# Refining a minibinder against lumazine synthase

The starting design was a minibinder of 64 residues folded into three helices, modelled against 6,7-dimethyl-8-ribityllumazine synthase, an enzyme of riboflavin biosynthesis.

Target sequence: MAKILILESIQNEYLASKILSSVNDILEENKFTIDTISVNEPFSLLCSASTSLELHDYDGVIILGTVFKDTPLENKLIYQEILRCFCDLSVHYALPVGFGMVLATDKEAAFSSIEKKARTAAHSCVDLIKFKNQFGLIANESFARYNN

Starting binder sequence: SDEEERRERAEEAVDEIIDYFFEDADDDDEDAYINAGLAVLSVAGEPGGSPELLARARDLLARV

A model of the two together, with the target as the first chain:
Amino acid sequence: MAKILILESIQNEYLASKILSSVNDILEENKFTIDTISVNEPFSLLCSASTSLELHDYDGVIILGTVFKDTPLENKLIYQEILRCFCDLSVHYALPVGFGMVLATDKEAAFSSIEKKARTAAHSCVDLIKFKNQFGLIANESFARYNN
Amino acid sequence: SDEEERRERAEEAVDEIIDYFFEDADDDDEDAYINAGLAVLSVAGEPGGSPELLARARDLLARV
């Protein structure tokens, strides 16, 4: 059964619960099982991802979070560094990544944007998994069944 | 050969992936570039991957 890891740092507990519920609905409708890790700040997303991927096999990862607490330049640098880290991780594991991080000028802008971004990231991750399977790149039935 | 076949499948997948993410996107749609770039990177990590696929991903992500 295909499994997706969700990592979130939305930085609002109530909103995170609502958004995770929405993303979970998308994933469960597509027959994925889900592990979720919540962290307090965006930079903790990478460490959590690295630890989990060393311990478990996932078919995709979805990253959800907001970056707004610092100056515009600092926020952009943080956002771009997180993107770069998950690009590296995607290549290393040949792993579909749904990137649902919001870069915003303030908390209100971030929180109003995160739900749409999160749903788009979930759909993108699911669709990428399906594309790779369709072209026989990652979920090859023959390879999976032959591994013994 | 299996290697040639894997490379061809990877390149076909990348072409279709790029078309998919840019179907309704403007030239400056940052999300389309991020999504397509990450998608190409996930293919580049597979056995059919190549320096050409990494270069395509780099070009997409440079727009971000």
């Amino acid at each position: 059964m295909a499994k997706i890891l969700i990592l979130e740092s939305i930085q609002n507990e109530y909103l995170a619960s609502k958004i995770l519920s929405s993303v979970n609905d998308i994933l469960e409708e597509n027959k994925f099982t889900i592990d979720t890790i919540s962290v307090n700040e965006p930079f903790s997303l990478l460490c959590s991802a690295s630890t989990s991927l060393e311990l478990h096999d996932y078919d995709g990862v979805i990253i959800l979070g907001t970056v707004f607490k610092d100056t515009p330049l600092e926020n952009k640098l943080i956002y771009q560094e997180i993107l770069r880290c998950f690009c590296d991780l995607s290549v290393h594991y040949a792993l579909p990544v749904g990137f649902g991080m919001v870069l915003a000028t303030d908390k209100e802008a971030a929180f109003s944007s995160i739900e749409k971004k999160a749903r788009t990231a979930a759909h993108s991750c699911v669709d990428l998994i399906k594309f790779k399977n369709q072209f026989g790149l990652i979920a090859n039935e023959s390879f999976a069944r032959y591994n013994n | 050969s299996d290697e040639e076949e894997r490379r061809e499948r990877a390149e076909e997948a990348v072409d279709e992936i790029i078309d998919y993410f840019f179907e309704d996107a403007d030239d400056d749609d940052e999300d389309a570039y991020i999504n397509a770039g990450l998608a190409v990177l996930s293919v580049a990590g597979e056995p059919g991957g190549s320096p050409e696929l990494l270069a395509r991903a780099r070009d997409l992500l440079a727009r971000v």

Helix 1 of the binder lay along the target's S124, D127, F131 and F135. Helix 2 ran from target K117 past F99 and C87 to A94, K132 and L137, while helix 3 touched C87 and V91. Throughout, residues numbered up to 64 are the binder's, and higher numbers are the target's.

All structures and outcomes here were computed, and none was measured in an assay. At each step, a script applied mutations to the baseline, the best design so far.

## Step 1: I17W+Y20K+F21S

In helix 1, I17 rested on target F131, Y20 lay against D127 and F131 while hydrogen-bonding to D127, and F21 touched S124. For binding to the target, I17W+Y20K+F21S was predicted to be strongly detrimental.

W17 reached D127, L128 and F131, but K20 only grazed D127 and S21 made no lasting contact. The tryptophan probably could not make up for the two lost rings. The starting design remained the baseline.

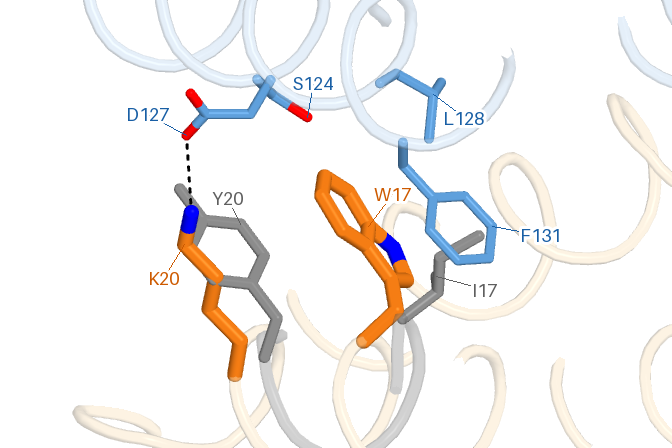
I17W and Y20K near target S124, D127, L128 and F131, with old side chains gray, new ones orange and target residues blue. Only one of the repeated predictions is pictured each time, with dashes for its possible hydrogen bonds; the discussion ignores those that don't recur across predictions.

## Step 2: R9S+S42W

R9, in helix 1, hydrogen-bonded to the backbone of target F135. S42, in helix 2, sat against L95 and P96, with its backbone hydrogen-bonded to S90 and K132. Upon R9S+S42W, the complex was predicted to form far less readily.

The binder could not be placed reliably, leaving no contacts to interpret. Tryptophan may have been too bulky for the serine's site, though losing the arginine could also have mattered. The pair was discarded.

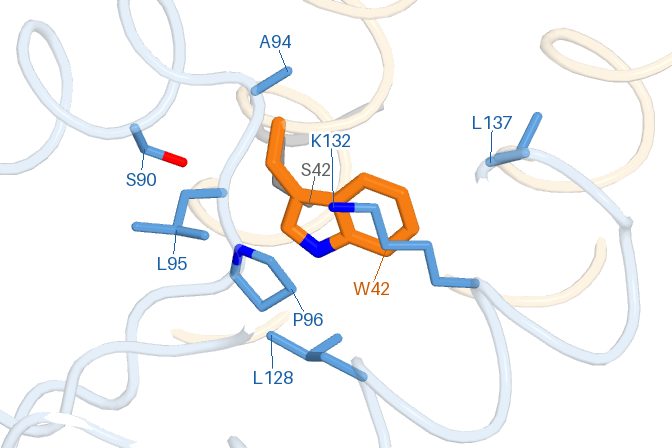
S42W among target S90, L95, P96 and K132.

## Step 3: E16Y+E46D

E16 lay on target F131 and F135. E46, in helix 2, touched A94 and L137 and formed a salt bridge with K132. With E16Y+E46D, predicted affinity diminished relative to the baseline.

Y16 kept both phenylalanine contacts, but D46 retained only L137. Aspartate is one carbon shorter than glutamate and apparently missed the lysine. Neither mutation was kept.

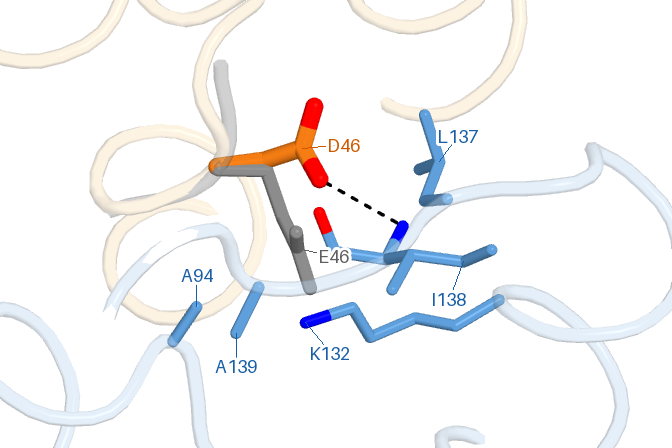
E46D beside target A94, K132 and L137.

## Step 4: Y20H+V43I

Y20 met target D127 and F131, and V43, in helix 2, nestled against K132 and L137. With Y20H+V43I in place, the binder was expected to bind more tightly.

The partners stayed the same, so the contacts alone did not explain the gain. Histidine preserved a ring against F131 and a hydrogen bond to D127, and isoleucine's extra carbon may have filled space better. This pair became the baseline.

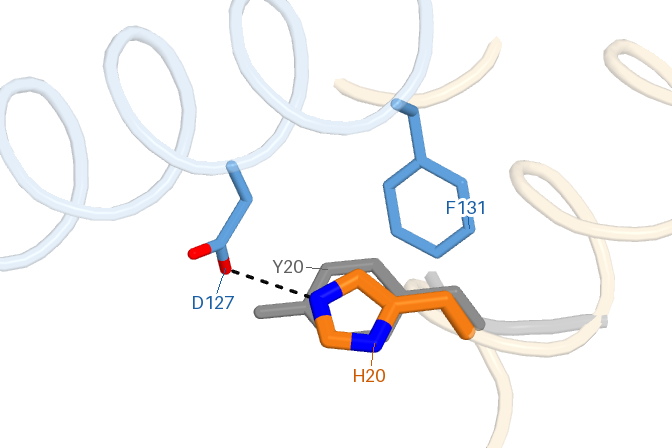
Y20H next to target D127 and F131.

## Step 5: F21V+L41Y+E46P

F21 touched target S124, and L41, in helix 2, covered C87 and V91. E46 paired with K132 and now contacted I138 as well as A94 and L137. In the modelled complex, F21V+L41Y+E46P was an affinity-reducing change.

Y41 kept the leucine's partners and added a hydrogen bond to R84. However, V21 lost S124, P46 only brushed V91 and A94, and binder N35 lost its hydrogen bond to S124. Proline also tends to disrupt helices. These costs seemingly outweighed the additions, and the baseline stood.

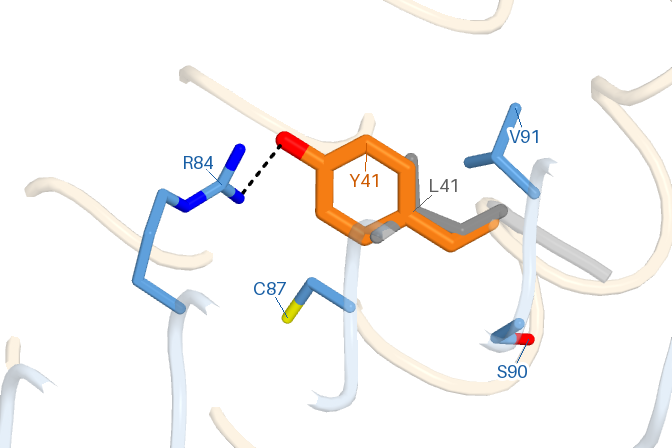
L41Y near target R84, C87 and V91.

## Step 6: A13L+E46S

A13, in helix 1, touched target F135, while E46 held its salt bridge to K132. The predicted effect of A13L+E46S on binding was negative.

L13 spread over Q134, F135 and I138, but S46 made only glancing contacts. Binder E12 lost F135, E16 lost F131, and the S42 backbone lost its bond to K132. Weaker anchoring around that lysine may have been the cost. The variant was set aside.

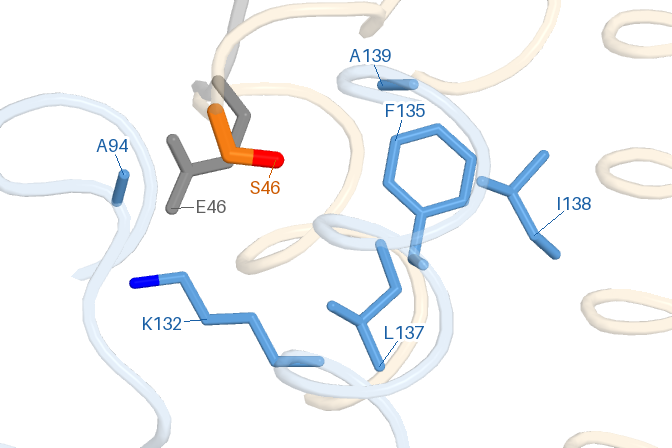
E46S with target A94, K132, F135 and L137.

## Step 7: V14A+E46S

V14, in helix 1, had no regular target partner, whereas E46 engaged A94, K132, L137 and I138. For binding, V14A+E46S was computed to be detrimental.

A14 likewise stayed off the target. S46 hydrogen-bonded to K132 but lacked the glutamate's other contacts. That loss, or looser packing within the binder around the alanine, could explain the result. The baseline was unchanged.

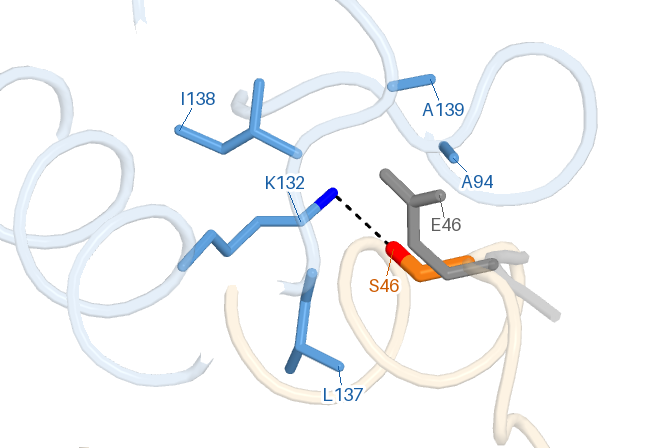
E46S near target K132, L137 and I138.

## Step 8: A39M+L41Q

In helix 2, A39 faced target L128, and L41 lay on C87 and V91. Upon A39M+L41Q, the modelled complex formed much less readily.

No dependable binding arrangement emerged, so the cause was uncertain. Methionine may have crowded L128, and glutamine put a polar amide where the target offered a hydrophobic patch. Both were dropped.

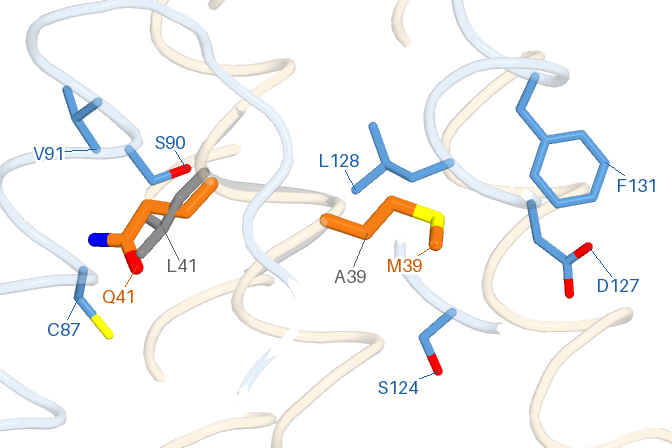
L41Q and A39M with target C87, V91 and L128.

## Step 9: L41V+G45Y

L41 spanned target C87 and V91, and G45, a turn further along helix 2, skimmed V91 and A94. Under L41V+G45Y, predicted affinity fell below the baseline's.

The shorter V41 reached only C87, and Y45 found no stable partner. S42 also lost S90, L95 and P96, suggesting that this stretch of helix had become less well seated. The pair was not retained.

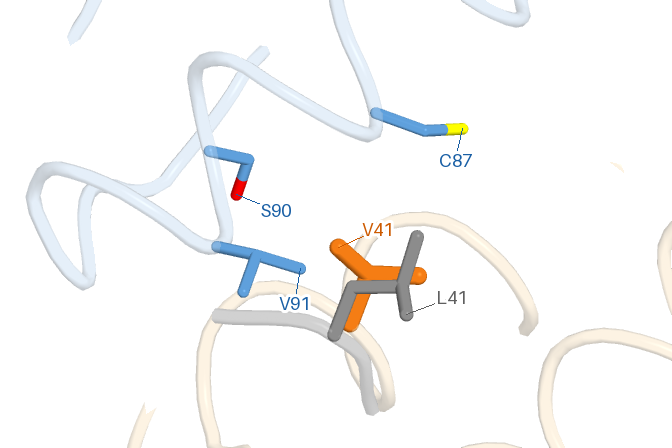
L41V beside target C87, S90 and V91.

## Step 10: E16Q+S42V

E16 rested on target F131 and F135, and S42 sat among S90, L95, P96 and K132. Once it carried E16Q+S42V, the binder was predicted to bind far more loosely.

The binder shifted on the target. Q16 hardly met F131 and Q134, V42 touched P96 and K132 without the serine's hydrogen bonds, and R9 lost its bond to F135. Branched valine may have fitted poorly so close to the target's loop. The baseline stayed.

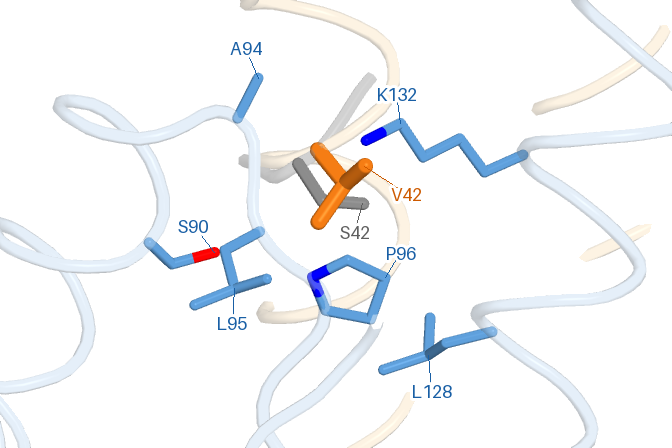
S42V among target S90, L95, P96 and K132.

## Step 11: G45M+E46V

G45 lightly touched target V91 and A94, next to the salt bridge between E46 and K132. In the computed complex, G45M+E46V was a strongly affinity-reducing change.

M45 settled on V91, but V46 kept only L137, and S42 lost S90 and L95. Valine offered the lysine no polar partner, and bulk at position 45 may again have displaced S42. Neither mutation went forward.

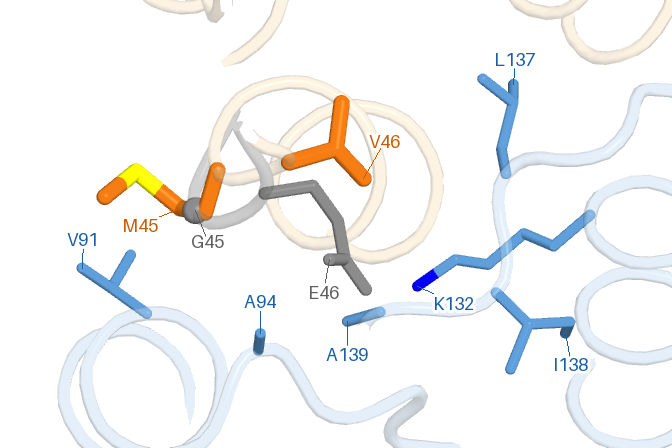
E46V and G45M near target V91, A94, K132 and L137.

## Step 12: E16M+N35Y+S42E

E16 contacted target F131 and F135, N35 in helix 2 hydrogen-bonded to S124, and S42 lay against L95 and P96. The effect of E16M+N35Y+S42E on binding was predicted to be negative.

M16 kept both phenylalanines, and Y35 touched T120 and S124 without the hydrogen bond. E42 gained a salt bridge to K132 and a bond to the L95 backbone, while I17, L38 and I43 lost L128, V97 and K132, respectively. The new polar contacts perhaps came at the expense of nearby packing. The variant was discarded.

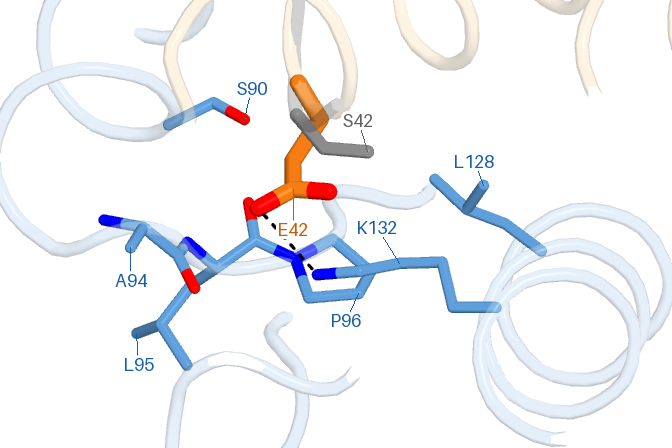
S42E with target A94, L95, P96 and K132.

## Step 13: L38M+L41I+E46L

In helix 2, L38 fitted against target C87, V97 and F99, L41 covered C87 and V91, and E46 paired with K132. For binding, L38M+L41I+E46L was expected to be highly detrimental.

I41 kept its partners, but M38 lost F99, L46 lost K132, and S42 no longer bonded to S90. Even the conservative swaps may have altered the fit, although they could not be separated from the missing salt bridge. All were left behind.

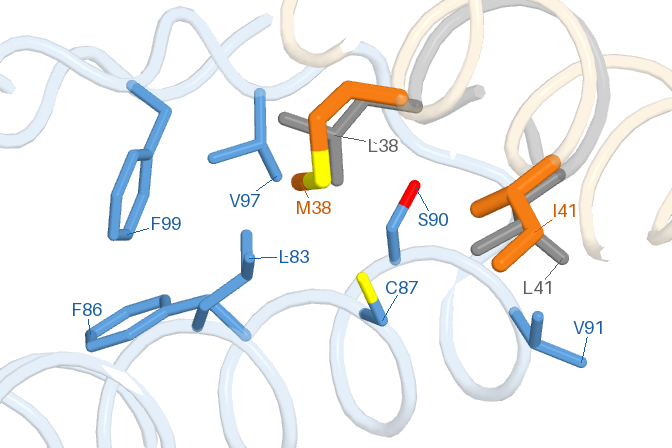
L38M and L41I near target C87, V91, V97 and F99.

## Step 14: F21N+L38A

F21 lay over target S124, and L38 occupied the patch formed by C87, V97 and F99. Upon F21N+L38A, the complex was computed to form far less readily.

The model gave no trustworthy placement. Removing large hydrophobic side chains from both main helices plausibly left too little nonpolar surface to bury. The step 4 design remained the baseline.

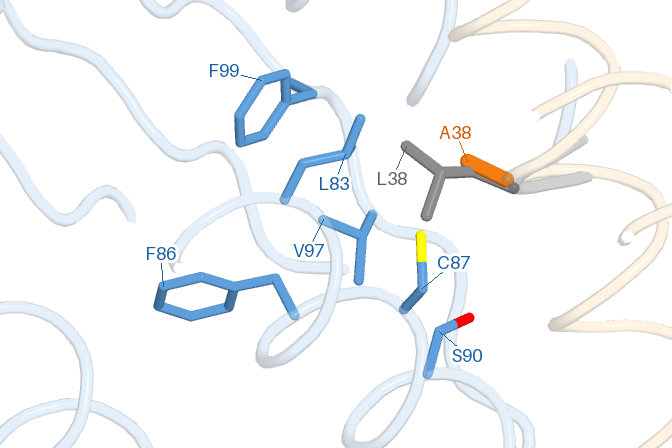
L38A facing target C87, V97 and F99.

## Step 15: E46S+P47V

E46 contacted target A94, K132, L137 and I138, while its neighbor P47 had no persistent target contact. With E46S+P47V, predicted affinity improved over the baseline.

S46 hydrogen-bonded to both K132 and the L137 backbone, and V47 brushed L137. In helix 1, R6 gained L137 and a bond to the G136 backbone, although S42 lost L95 and P96.

E46S had accompanied declines in steps 6 and 7, so its context appeared to matter. Replacing the rigid proline may have let the serine reach the target's loop. The pair became the baseline.

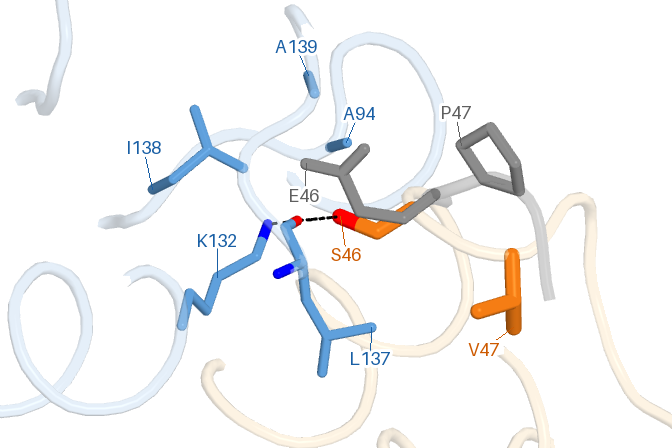
E46S and P47V beside target K132, L137 and I138.

## Step 16: A13L+E16V+A32V

A13 touched target F135, E16 lay on F131 and F135, and A32, in helix 2, made no consistent target contact. Once A13L+E16V+A32V was introduced, the modelled binder bound more tightly.

L13 now met F131, K132 and F135, a different set from step 6, and V16 covered both phenylalanines. Nonpolar side chains probably suited these rings. V32 stayed off the target, but nearby D29 and D31 gained salt bridges to K116. No single mutation could be credited, and all three entered the baseline.

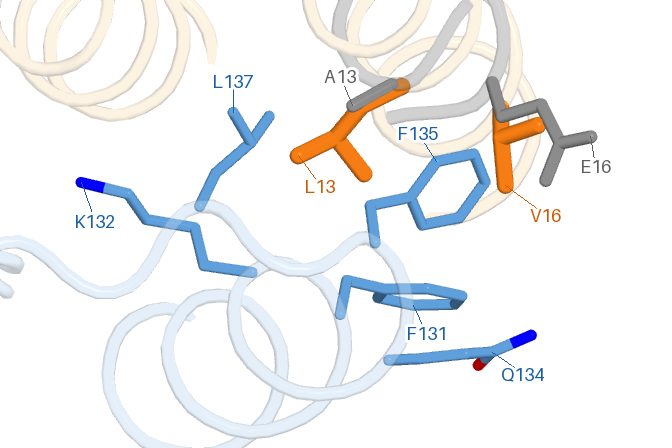
A13L and E16V against target F131, K132 and F135.

## Step 17: R6K+A10V

In helix 1, R6 hydrogen-bonded to the backbone of target G136 and leaned on L137, which A10 just grazed. For the complex, R6K+A10V was predicted to be an affinity-reducing change.

Neither new residue held a target contact, and I17 lost L128. Lysine kept the charge but lacked arginine's broad hydrogen-bonding group, which may have secured the loop. The pair was rejected.

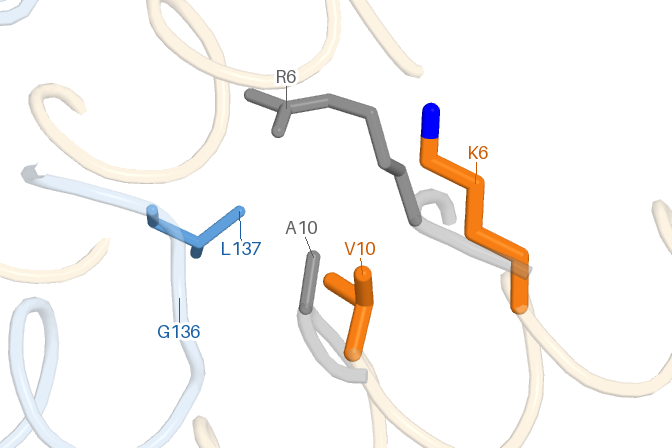
R6K and A10V near target G136 and L137.

## Step 18: I17P+D31T

I17 lay against target L128 and F131. D31, in helix 2, touched T120 and formed salt bridges with K116 and K117. The computed effect of I17P+D31T on binding was negative.

P17 kept only F131, and neutral T31 replaced the salt bridges with a hydrogen bond to K117. R6, L13 and H20 also lost contacts, consistent with proline distorting helix 1. The baseline was retained.

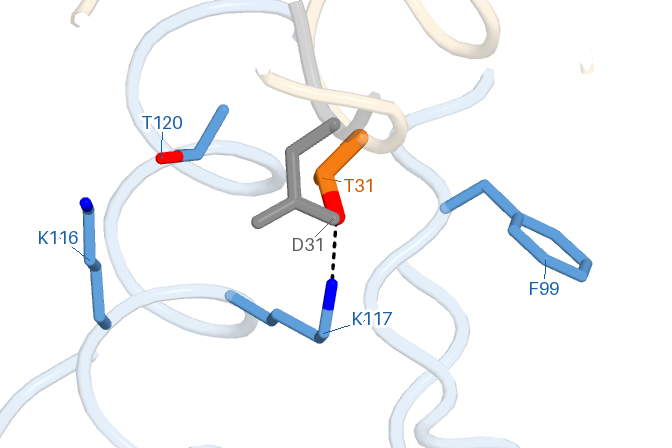
D31T with target K116, K117 and T120.

## The final design

The best design came from step 16 and carried A13L+E16V+Y20H+A32V+V43I+E46S+P47V. It was predicted to bind far better than the starting design, with a confidently modelled interface.

Final binder sequence: SDEEERRERAEELVDVIIDHFFEDADDDDEDVYINAGLAVLSIAGSVGGSPELLARARDLLARV

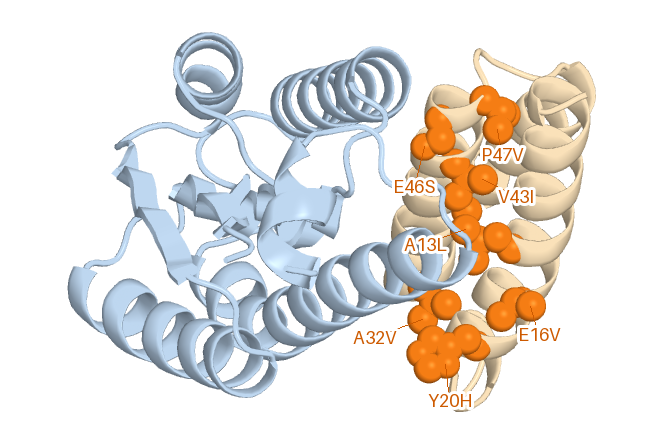
The whole final complex, with the target pale blue, the binder pale orange and side chains that differ from the start as orange spheres.

## What this target wants from a binder

Because mutations always came in groups, the preferences at single positions are inferences. Along helix 1, the predictions favor nonpolar L13, V16 and I17 over the target's L128, F131 and F135. They also favor a hydrogen-bonding ring at position 20 for D127, phenylalanine at 21 over S124, and arginines at 6 and 9 for the backbone of G136 and F135.

Along helix 2, they favor leucines at 38 and 41 against the patch around target C87 and F99, with A39 and I43 facing L128. Polar residues complete the fit: aspartates at 29 and 31 by the K116 and K117 pair, asparagine at 35, and a small serine at 42. Position 46 appears to need a polar partner for K132, with serine favored when valine follows it.

The predictions argue against added bulk at 39, 42 or 45, shrinking 21 or 38, placing proline at 17 or 46, and leaving K132 with a nonpolar residue at 46. New contacts alone are a poor guide, since they often came with losses nearby.